# A nanobody against an antibiotic biosynthesis monooxygenase

The target was an antibiotic biosynthesis monooxygenase from Acidimicrobiia.

Target sequence: MLIVAGSLVAEPGGREPFLNAVQPMVAATLEESGCHEYAFTPDPNDDNRVLLYELWDDQTALDGHFASAHMADWQETRKGLAVTSASIKKYIISSVEDLG

Starting nanobody, numbered sequentially rather than by an antibody scheme: EVQLVESGGGVVQPGGSLRLSCAASGFTFSDYAMSWVRQAPGKGPEWVSWILFHLGLEFYADSVKGRFTISRDNSKNTLYLQMNSLRPEDTALYYCARDKNGDGGGEYDYSSQGTLVTVSS

Predicted structure:
Amino acid sequence: MLIVAGSLVAEPGGREPFLNAVQPMVAATLEESGCHEYAFTPDPNDDNRVLLYELWDDQTALDGHFASAHMADWQETRKGLAVTSASIKKYIISSVEDLG
Amino acid sequence: EVQLVESGGGVVQPGGSLRLSCAASGFTFSDYAMSWVRQAPGKGPEWVSWILFHLGLEFYADSVKGRFTISRDNSKNTLYLQMNSLRPEDTALYYCARDKNGDGGGEYDYSSQGTLVTVSS
């Protein structure tokens, strides 16, 4: 199990265009058999910040996502978006406990 | 063994272009953010550009924005820097680096030897 999580920052006024533009990729990514979670969420404490959370079966699934047609489409779409920074990490999960 | 080997440096006139390449081996290239860093004679390292392993996001120093383009080809384990509209102040040793923290913060755990770019008339 892999988690990909972090944040990105848009220029002022750029967050909503980013969130709208990413939805086709989110919808397509959630159809991938190895994807369990794929979410971009506005940070309620910072108007310019988006939180990212992804849950993947393994590296093979994540590699498939990187090579997908919807990721290629996203790479053209993102060129028109005003993202100024990002901090995204991959977490390799050794164990999972259900807390609720 | 992690290796980063760059190429493509040389001498070019102001306004010219060069494309740098950085071949990676010994690690899963697609898992890492990658950076280009330069060091002009007599100066400390200056971050130039970085590219995430995810989302295809690219970031640039203000001094190169609009002129340089970072890209990666994960199928070839190769990082690129397309440098256009070169200026004499771009003269530096350029090297690629693996970003330890994935945030462009300047902590690199591996770097290449460097390739010299000289911009002069």
């Amino acid at each position: 199990m892999l988690i990909v999580a972090g944040s990105l920052v848009a220029e002022p006024g750029g967050r909503e265009p980013f969130l709208n533009a990413v939805q086709p990729m989110v919808a397509a990514t959630l159809e991938e058999s190895g994807c369990h979670e794929y979410a971009f969420t506005p940070d309620p404490n910072d108007d310019n910040r988006v939180l990212l959370y992804e849950l993947w079966d393994d590296q093979t699934a994540l590699d498939g996502h990187f090579a997908s047609a919807h990721m290629a489409d996203w790479q053209e779409t993102r060129k028109g978006l005003a993202v100024t920074s990002a901090s995204i990490k991959k977490y390799i999960i050794s164990s999972v406990e259900d807390l609720g | 063994e992690v290796q980063l080997v760059e190429s493509g440096g040389g001498v070019v006139q102001p306004g010219g272009s060069l494309r740098l390449s950085c071949a990676a081996s010994g690690f899963t290239f697609s898992d890492y953010a990658m950076s280009w860093v330069r060091q002009a004679p007599g100066k400390g390292p200056e971050w130039v550009s970085w590219i995430l392993f995810h989302l295809g996001l690219e970031f640039y120093a203000d001094s190169v924005k609009g002129r340089f383009t970072i890209s990666r080809d994960n199928s070839k384990n190769t990082l690129y820097l397309q440098m256009n509209s070169l200026r004499p102040e771009d003269t530096a040793l350029y090297y690629c680096a693996r970003d330890k923290n994935g945030d462009g913060g300047g902590e690199y755990d591996y770097s290449s030897q460097g390739t010299l770019v000289t911009v002069s008339s």

All structures and binding outcomes here came from a prediction model and were not measured.

## CDR2 against the target's strands and helices

The first trial made L52I in the binder's CDR2, where Leu52 only grazed target Ala86 and Ile88. With L52I, the binder ended up with better predicted binding, and this design became the parent, the running best on which trials were built. Ile52 grazed the same pair, while binder His54 gained contact with target Ile88 and binder Asp31 lost a hydrogen bond to target Gln59. The β-branched side chain may have acted indirectly, by adjusting the loop.

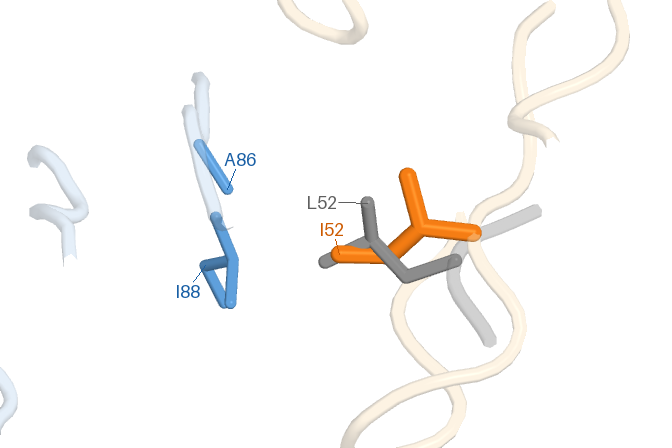
L52I beside target Ala86 and Ile88, with the old side chain gray, the new one orange and target residues blue. Only one of the repeated predictions is pictured each time, with dashes for its possible hydrogen bonds; the text counts only contacts that most of the models share.

Trial 2 combined H54W+L55F. Binder His54 lay against target Val4, Phe66 and Ile88 and hydrogen-bonded to target Glu54; binder Leu55 touched target Phe40 and Ile88 and had a backbone hydrogen bond to target Trp74. The predicted call was worse. The model could not place the binder reliably, perhaps because the larger rings crowded the site.

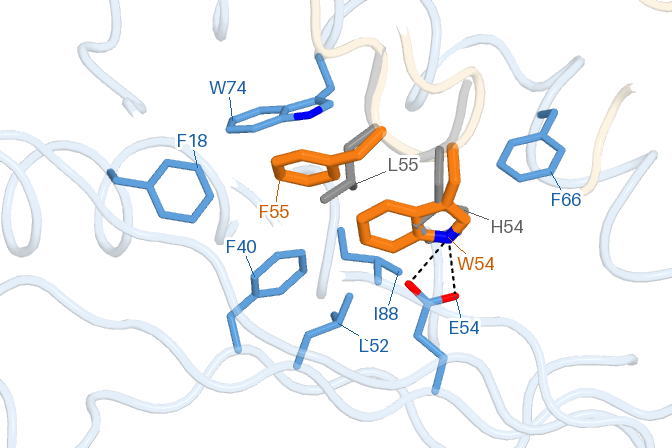
H54W+L55F among target Phe40, Glu54, Phe66, Trp74 and Ile88.

Trial 3 made H54F alone, replacing the imidazole that bonded to target Glu54. Our model suggested that H54F hindered recognition of the target. No dependable pose emerged. Phenylalanine keeps a flat ring but cannot donate a hydrogen bond, so this site probably needed histidine's polarity or its smaller size.

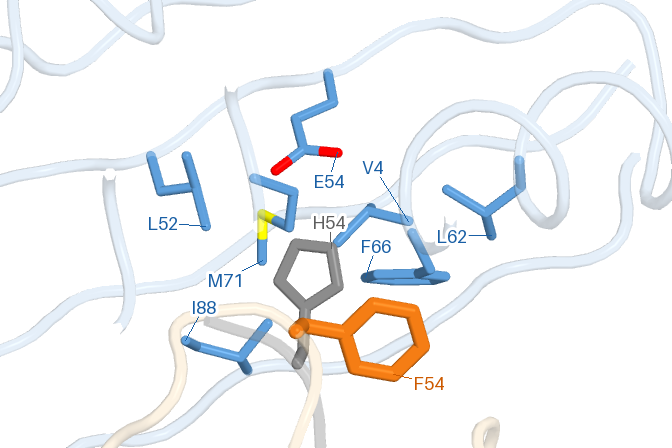
H54F with target Val4, Glu54, Phe66 and Ile88.

Trial 4 paired G56A+F59Y. Binder Gly56 had a backbone hydrogen bond to Arg78 on a target helix, and binder Phe59 lay along target Val83, Thr84 and Ser85. The binder ended up with far better predicted binding, and both replacements were kept. Ala56 retained the bond and touched target Gln75, Tyr59 rested on target Thr84 and hydrogen-bonded to target Glu11, and binder Trp50 shifted from target Ala86 to Val83 and Thr84. The added methyl, the added hydroxyl or both could have been responsible.

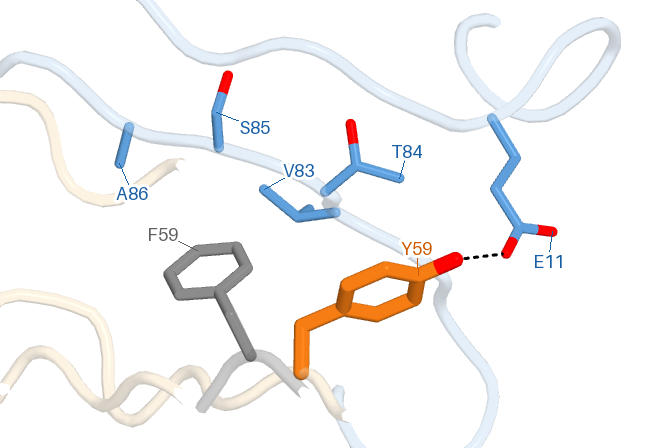
F59Y beside target Glu11 and Val83 through Ala86.

Trial 5 made L57S+D103S. Binder Leu57 leaned on target Arg78 and Val83, and Asp103, in the binder's CDR3, touched target Ser85. The predicted call on this pair was far worse. There was no trustworthy pose to inspect; losing leucine's nonpolar surface was a plausible cause, but could not be separated from the CDR3 change.

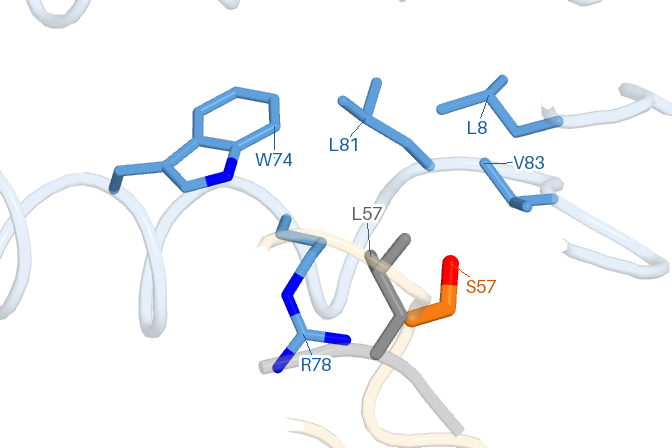
L57S near target Leu8, Trp74, Arg78 and Val83.

## Binder position 55 and its hydrophobic neighbours

In trial 6, L55V shortened the binder leucine that nestled among target Leu8, Phe40 and Ile88. Our model suggested that this greatly hindered recognition. It found no convincing placement. Valine is also hydrophobic, but it branches nearer the backbone and probably could not reach the same partners.

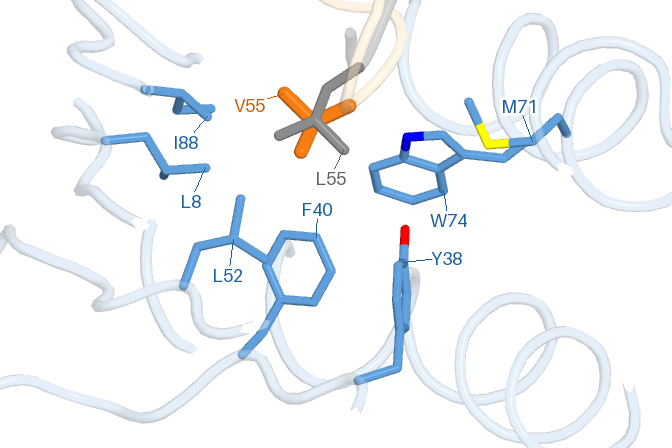
L55V among target Leu8, Phe40, Trp74 and Ile88.

Trial 7, L55F, offered those same leucine partners an aromatic ring. Here the binder ended up with far worse predicted binding. Phe55 kept them all, along with the backbone bond to target Trp74, and also reached target Leu52, so the contacts did not explain the loss. Taken with valine, the result suggested a pocket fitted to leucine's shape.

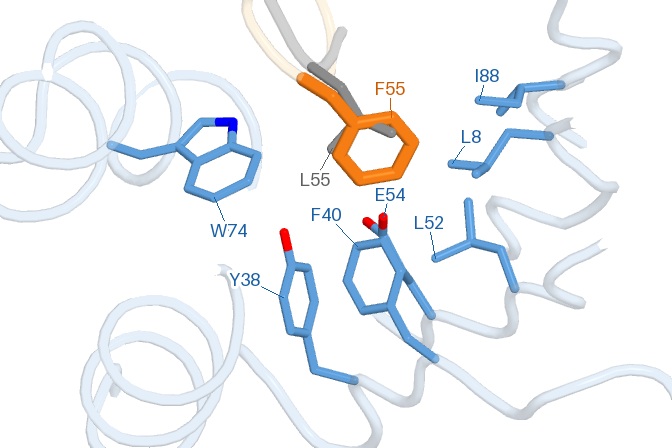
L55F among target Leu8, Phe40, Leu52, Trp74 and Ile88.

## Opposite target Arg78

Trial 8 made E58D, shortening the binder glutamate that formed a salt bridge with target Arg78. The predicted call was better, and Asp58 entered the parent. The bridge survived, binder Ile52 settled onto target Ala86, and binder Lys100 and Asn101 gained hydrogen bonds to target Lys89 and Ser87, respectively. Binder Trp50 and Leu57 gave up some packing. Holding the charge on a shorter arm may have seated the binder more favorably.

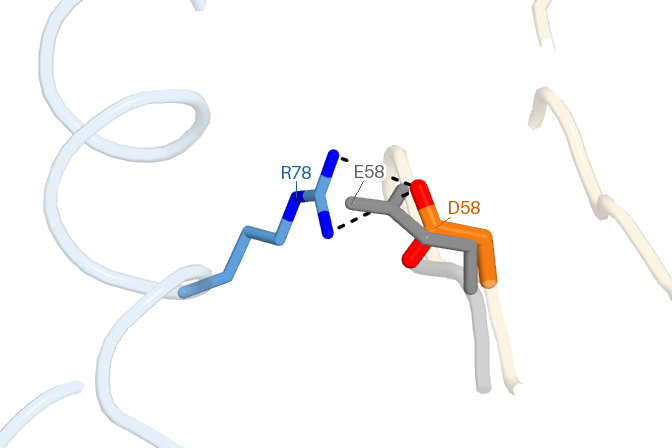
E58D facing target Arg78.

Trial 9, D58R, reversed the binder's charge in that bridge. Our model suggested that D58R severely hindered recognition. The binder's position became uncertain, as might be expected if attraction to target Arg78 had turned into repulsion.

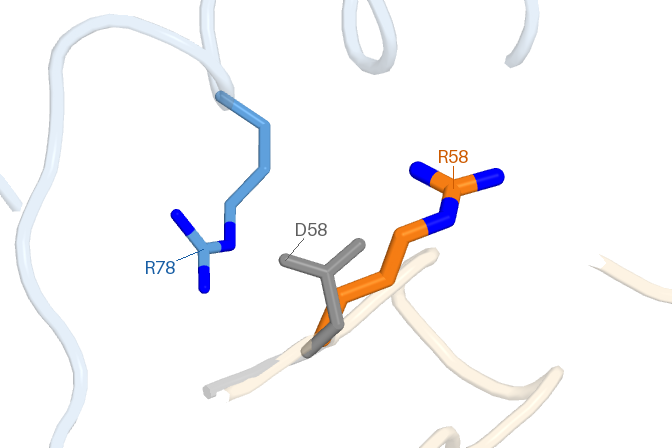
D58R opposite target Arg78.

## Around the target strand from Thr84 to Lys90

Trial 10 combined S30T+G102A. Binder Ser30, in CDR1, had no lasting target contact, while binder Gly102 shared a backbone-to-backbone hydrogen bond with target Ala86. As for this pair, predicted binding ended up far worse. Thr30 stayed out of contact and Ala102 kept the bond, but binder Leu55, Tyr59 and Asn101 lost their respective links to target Leu8, Glu11 and Lys89. Nothing at the replaced positions explained those losses.

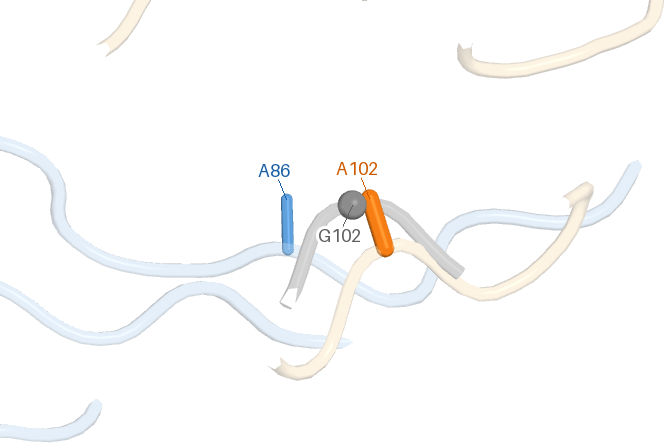
G102A next to target Ala86.

Trial 11 made A56E+K100W. Binder Ala56 touched target Gln75 and bonded through its backbone to target Arg78; binder Lys100 had a backbone bond to target Lys89. The predicted call was worse. Glu56 added contact with target Met71 and a hydrogen bond to target Gln75, Trp100 traded its bond for packing against target Lys89, and binder His54 stopped packing against target Glu54. The extra bulk may have disturbed more useful interactions than it supplied.

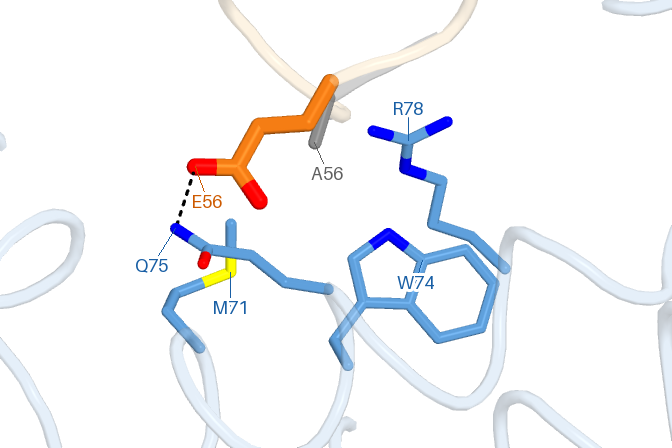
A56E with target Met71, Trp74, Gln75 and Arg78.

In trial 12, W50N replaced the binder tryptophan covering target Thr84 and Ser85. Our model suggested that this hindered recognition. Asn50 made no persistent contact, and binder Tyr59 left target Glu11 for Ser85 and the Ala86 backbone. Binder Leu55 and Ala56 also lost packing. The broad indole had probably both covered the strand and supported its neighbours.

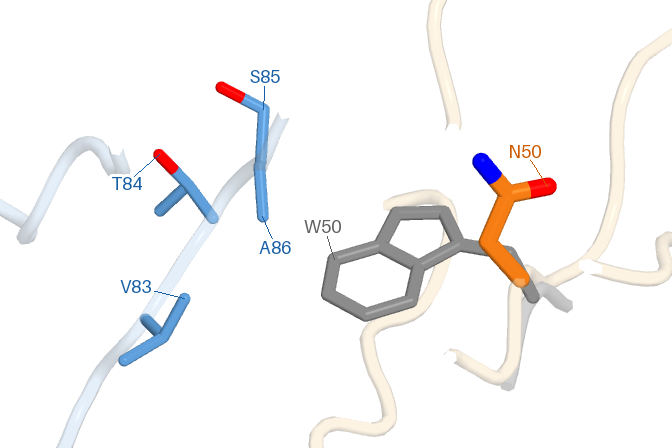
W50N alongside target Val83 through Ala86.

## CDR2 and CDR1 across the site

Trial 13 paired A56D+L57F, at binder positions that touched target Gln75 and Val83, respectively. The binder ended up with far worse predicted binding. Yet Asp56 formed a salt bridge with target Arg78, and Phe57 reached target Leu8, Phe18, Trp74, Arg78 and Val83. Contact with target Gln75 disappeared, as did the packing of binder His54 against target Glu54 and of binder Leu55 against target Ile88. The new interactions may have pulled the loop tip out of place.

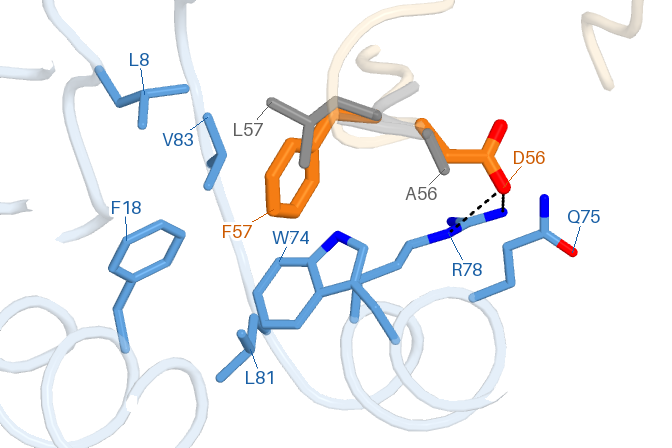
A56D+L57F among target Leu8, Phe18, Trp74, Gln75, Arg78 and Val83.

Trial 14 made I52L+Y59T. Binder Ile52 touched target Ala86, and binder Tyr59 engaged target Glu11 and Thr84. The predicted call on I52L+Y59T was worse. Both new residues merely brushed the target, and the hydrogen bond to target Glu11 was gone, along with CDR3's bonds to target Lys89. Threonine was probably too short to stand in for tyrosine, though undoing L52I may also have cost something.

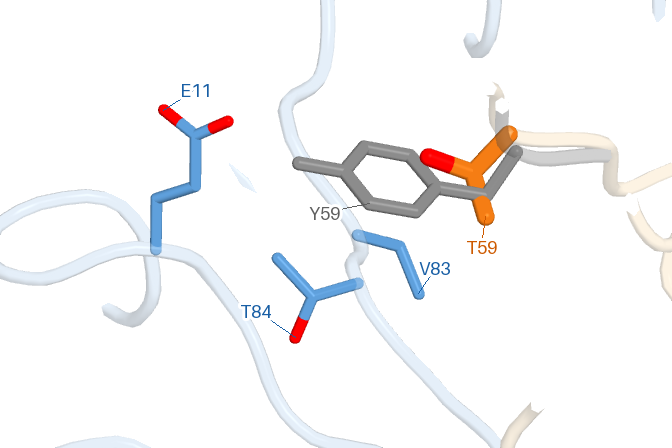
Y59T near target Glu11, Val83 and Thr84.

Trial 15 combined D31E+L55F, lengthening the binder aspartate salt-bridged to target Lys90 and replacing the leucine beside target Leu8, Phe40 and Ile88. Our model suggested that the pair strongly hindered recognition. No reliable complex resulted. Since L55F had been very costly alone, this said little about Glu31.

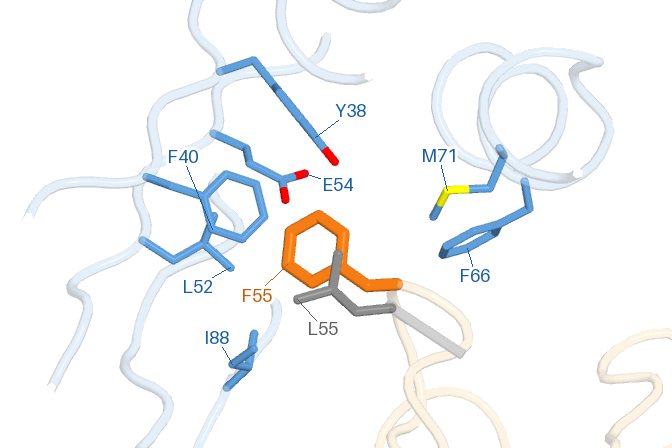
L55F with target Tyr38, Phe40, Leu52, Phe66 and Ile88.

Trial 16, D31Y+W50Y, put tyrosines in place of that same binder aspartate and the tryptophan over target Thr84 and Ser85. Predicted binding ended up far worse. The model did not settle on a pose. Loss of the charge facing target Lys90 and a smaller ring over the strand were both plausible causes.

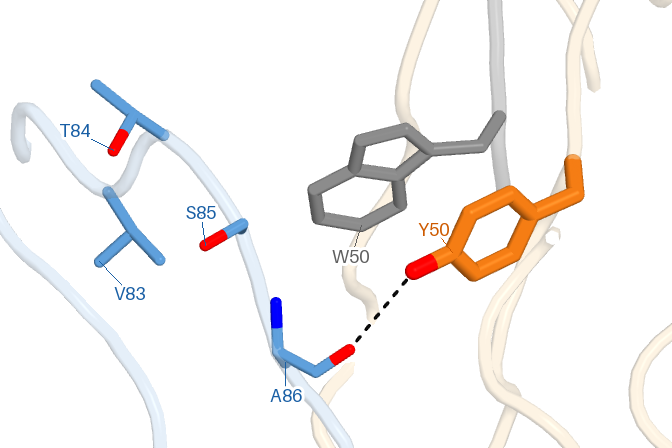
W50Y beside target Val83 through Ala86.

## CDR3 and the end of CDR2

Trial 17 made G102A+G105S. Binder Gly102 had its backbone bond to target Ala86, and binder Gly105 had no regular target contact. The predicted call was better, and both replacements joined the parent. Ala102 kept the bond and now also packed against target Ala86, Ser105 remained out of contact, and binder Leu57 regained target Arg78. Replacing glycines may have stiffened CDR3. However, G102A had fared very differently with S30T on the same parent, so it could not take the credit alone.

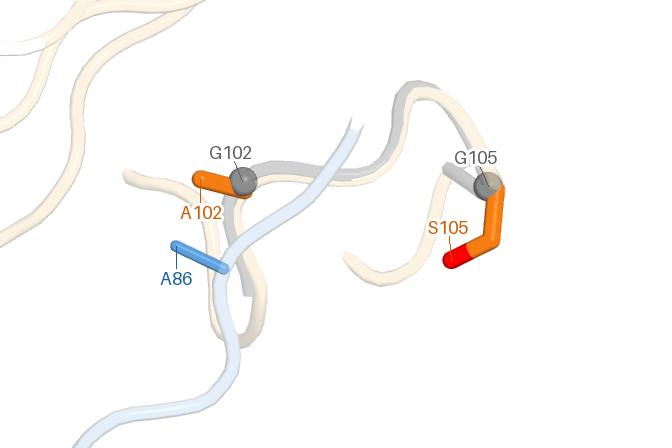
G102A+G105S with target Ala86.

In trial 18, D58L exchanged the binder carboxylate paired with target Arg78 for a nonpolar group of similar shape. Our model suggested that D58L greatly hindered recognition. Leu58 only skimmed target Arg78 and Val83, while binder Leu55 lost target Leu8 and binder Tyr59 lost target Glu11. Together with D58R, this argued that the negative charge itself mattered.

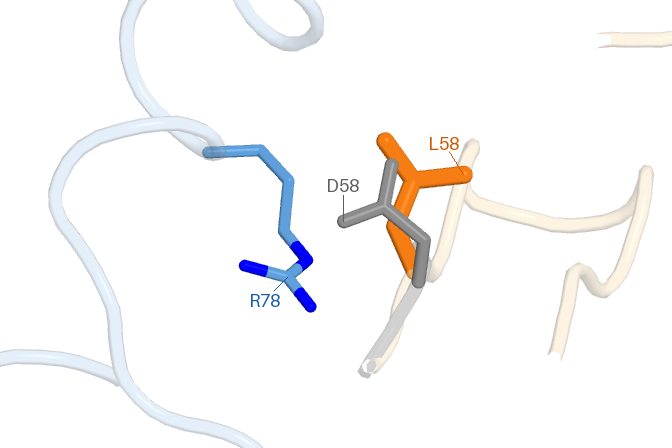
D58L facing target Arg78.

Trial 19 restored starting residues with Y59F+A102G. Binder Tyr59 bonded to target Glu11 and touched target Val83 and Thr84, while binder Ala102 held target Ala86. The binder ended up with far worse predicted binding. Phe59 lay along target Val83 through Ser85 without the hydrogen bond, Gly102 only grazed target Ile88, and binder Trp50 lost its hold on target Thr84 and Ser85. These positions seemed to grip the strand cooperatively, although neither reversion was isolated.

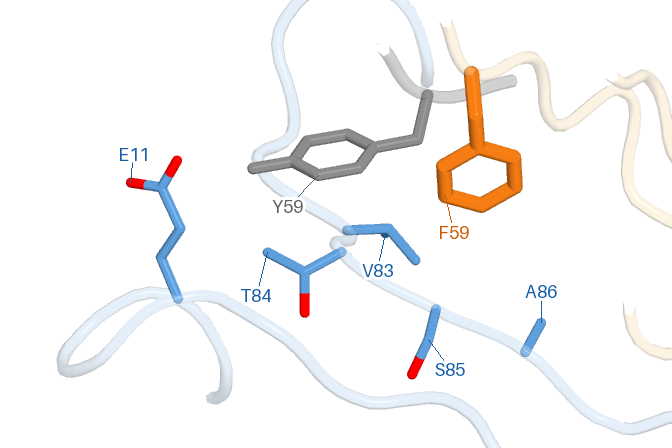
Y59F beside target Glu11 and Val83 through Ala86.

## The whole interface

The best design came from trial 17 and carried L52I+G56A+E58D+F59Y+G102A+G105S. It was predicted to bind far better than the start, with a confidently modelled interface.

Final sequence: EVQLVESGGGVVQPGGSLRLSCAASGFTFSDYAMSWVRQAPGKGPEWVSWIIFHLALDYYADSVKGRFTISRDNSKNTLYLQMNSLRPEDTALYYCARDKNADGSGEYDYSSQGTLVTVSS

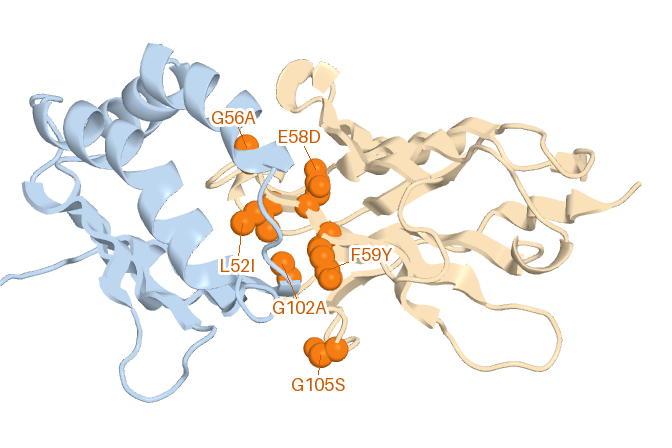
The final complex, with the target pale blue, the binder pale orange and side chains that differ from the start as orange spheres.

The predictions favored an interface carried mainly by a closely fitted CDR2. At its tip, binder Phe53 rested on target Phe66, the polar ring of binder His54 met target Glu54, and binder Leu55 sat against target Leu8 and Phe40. They favored a broad tryptophan at binder position 50, isoleucine at 52, and an acid at 58 for target Arg78, with aspartate ahead of glutamate.

On evidence from paired replacements only, they also favored a small alanine at binder position 56, leucine at 57, a tyrosine at 59 reaching target Glu11, and Ala102 with Ser105 in CDR3. Salt bridges joined binder Asp31 to target Lys90 and binder Lys65 to target Glu11, though neither was tested alone.

The predictions weighed against larger rings at binder positions 54 and 55, shorter side chains at 50 and 55, and loss of the negative charge at 58. Extra contacts from bulkier residues repeatedly came with weaker predicted binding, whereas the gains came from small changes that preserved side-chain character.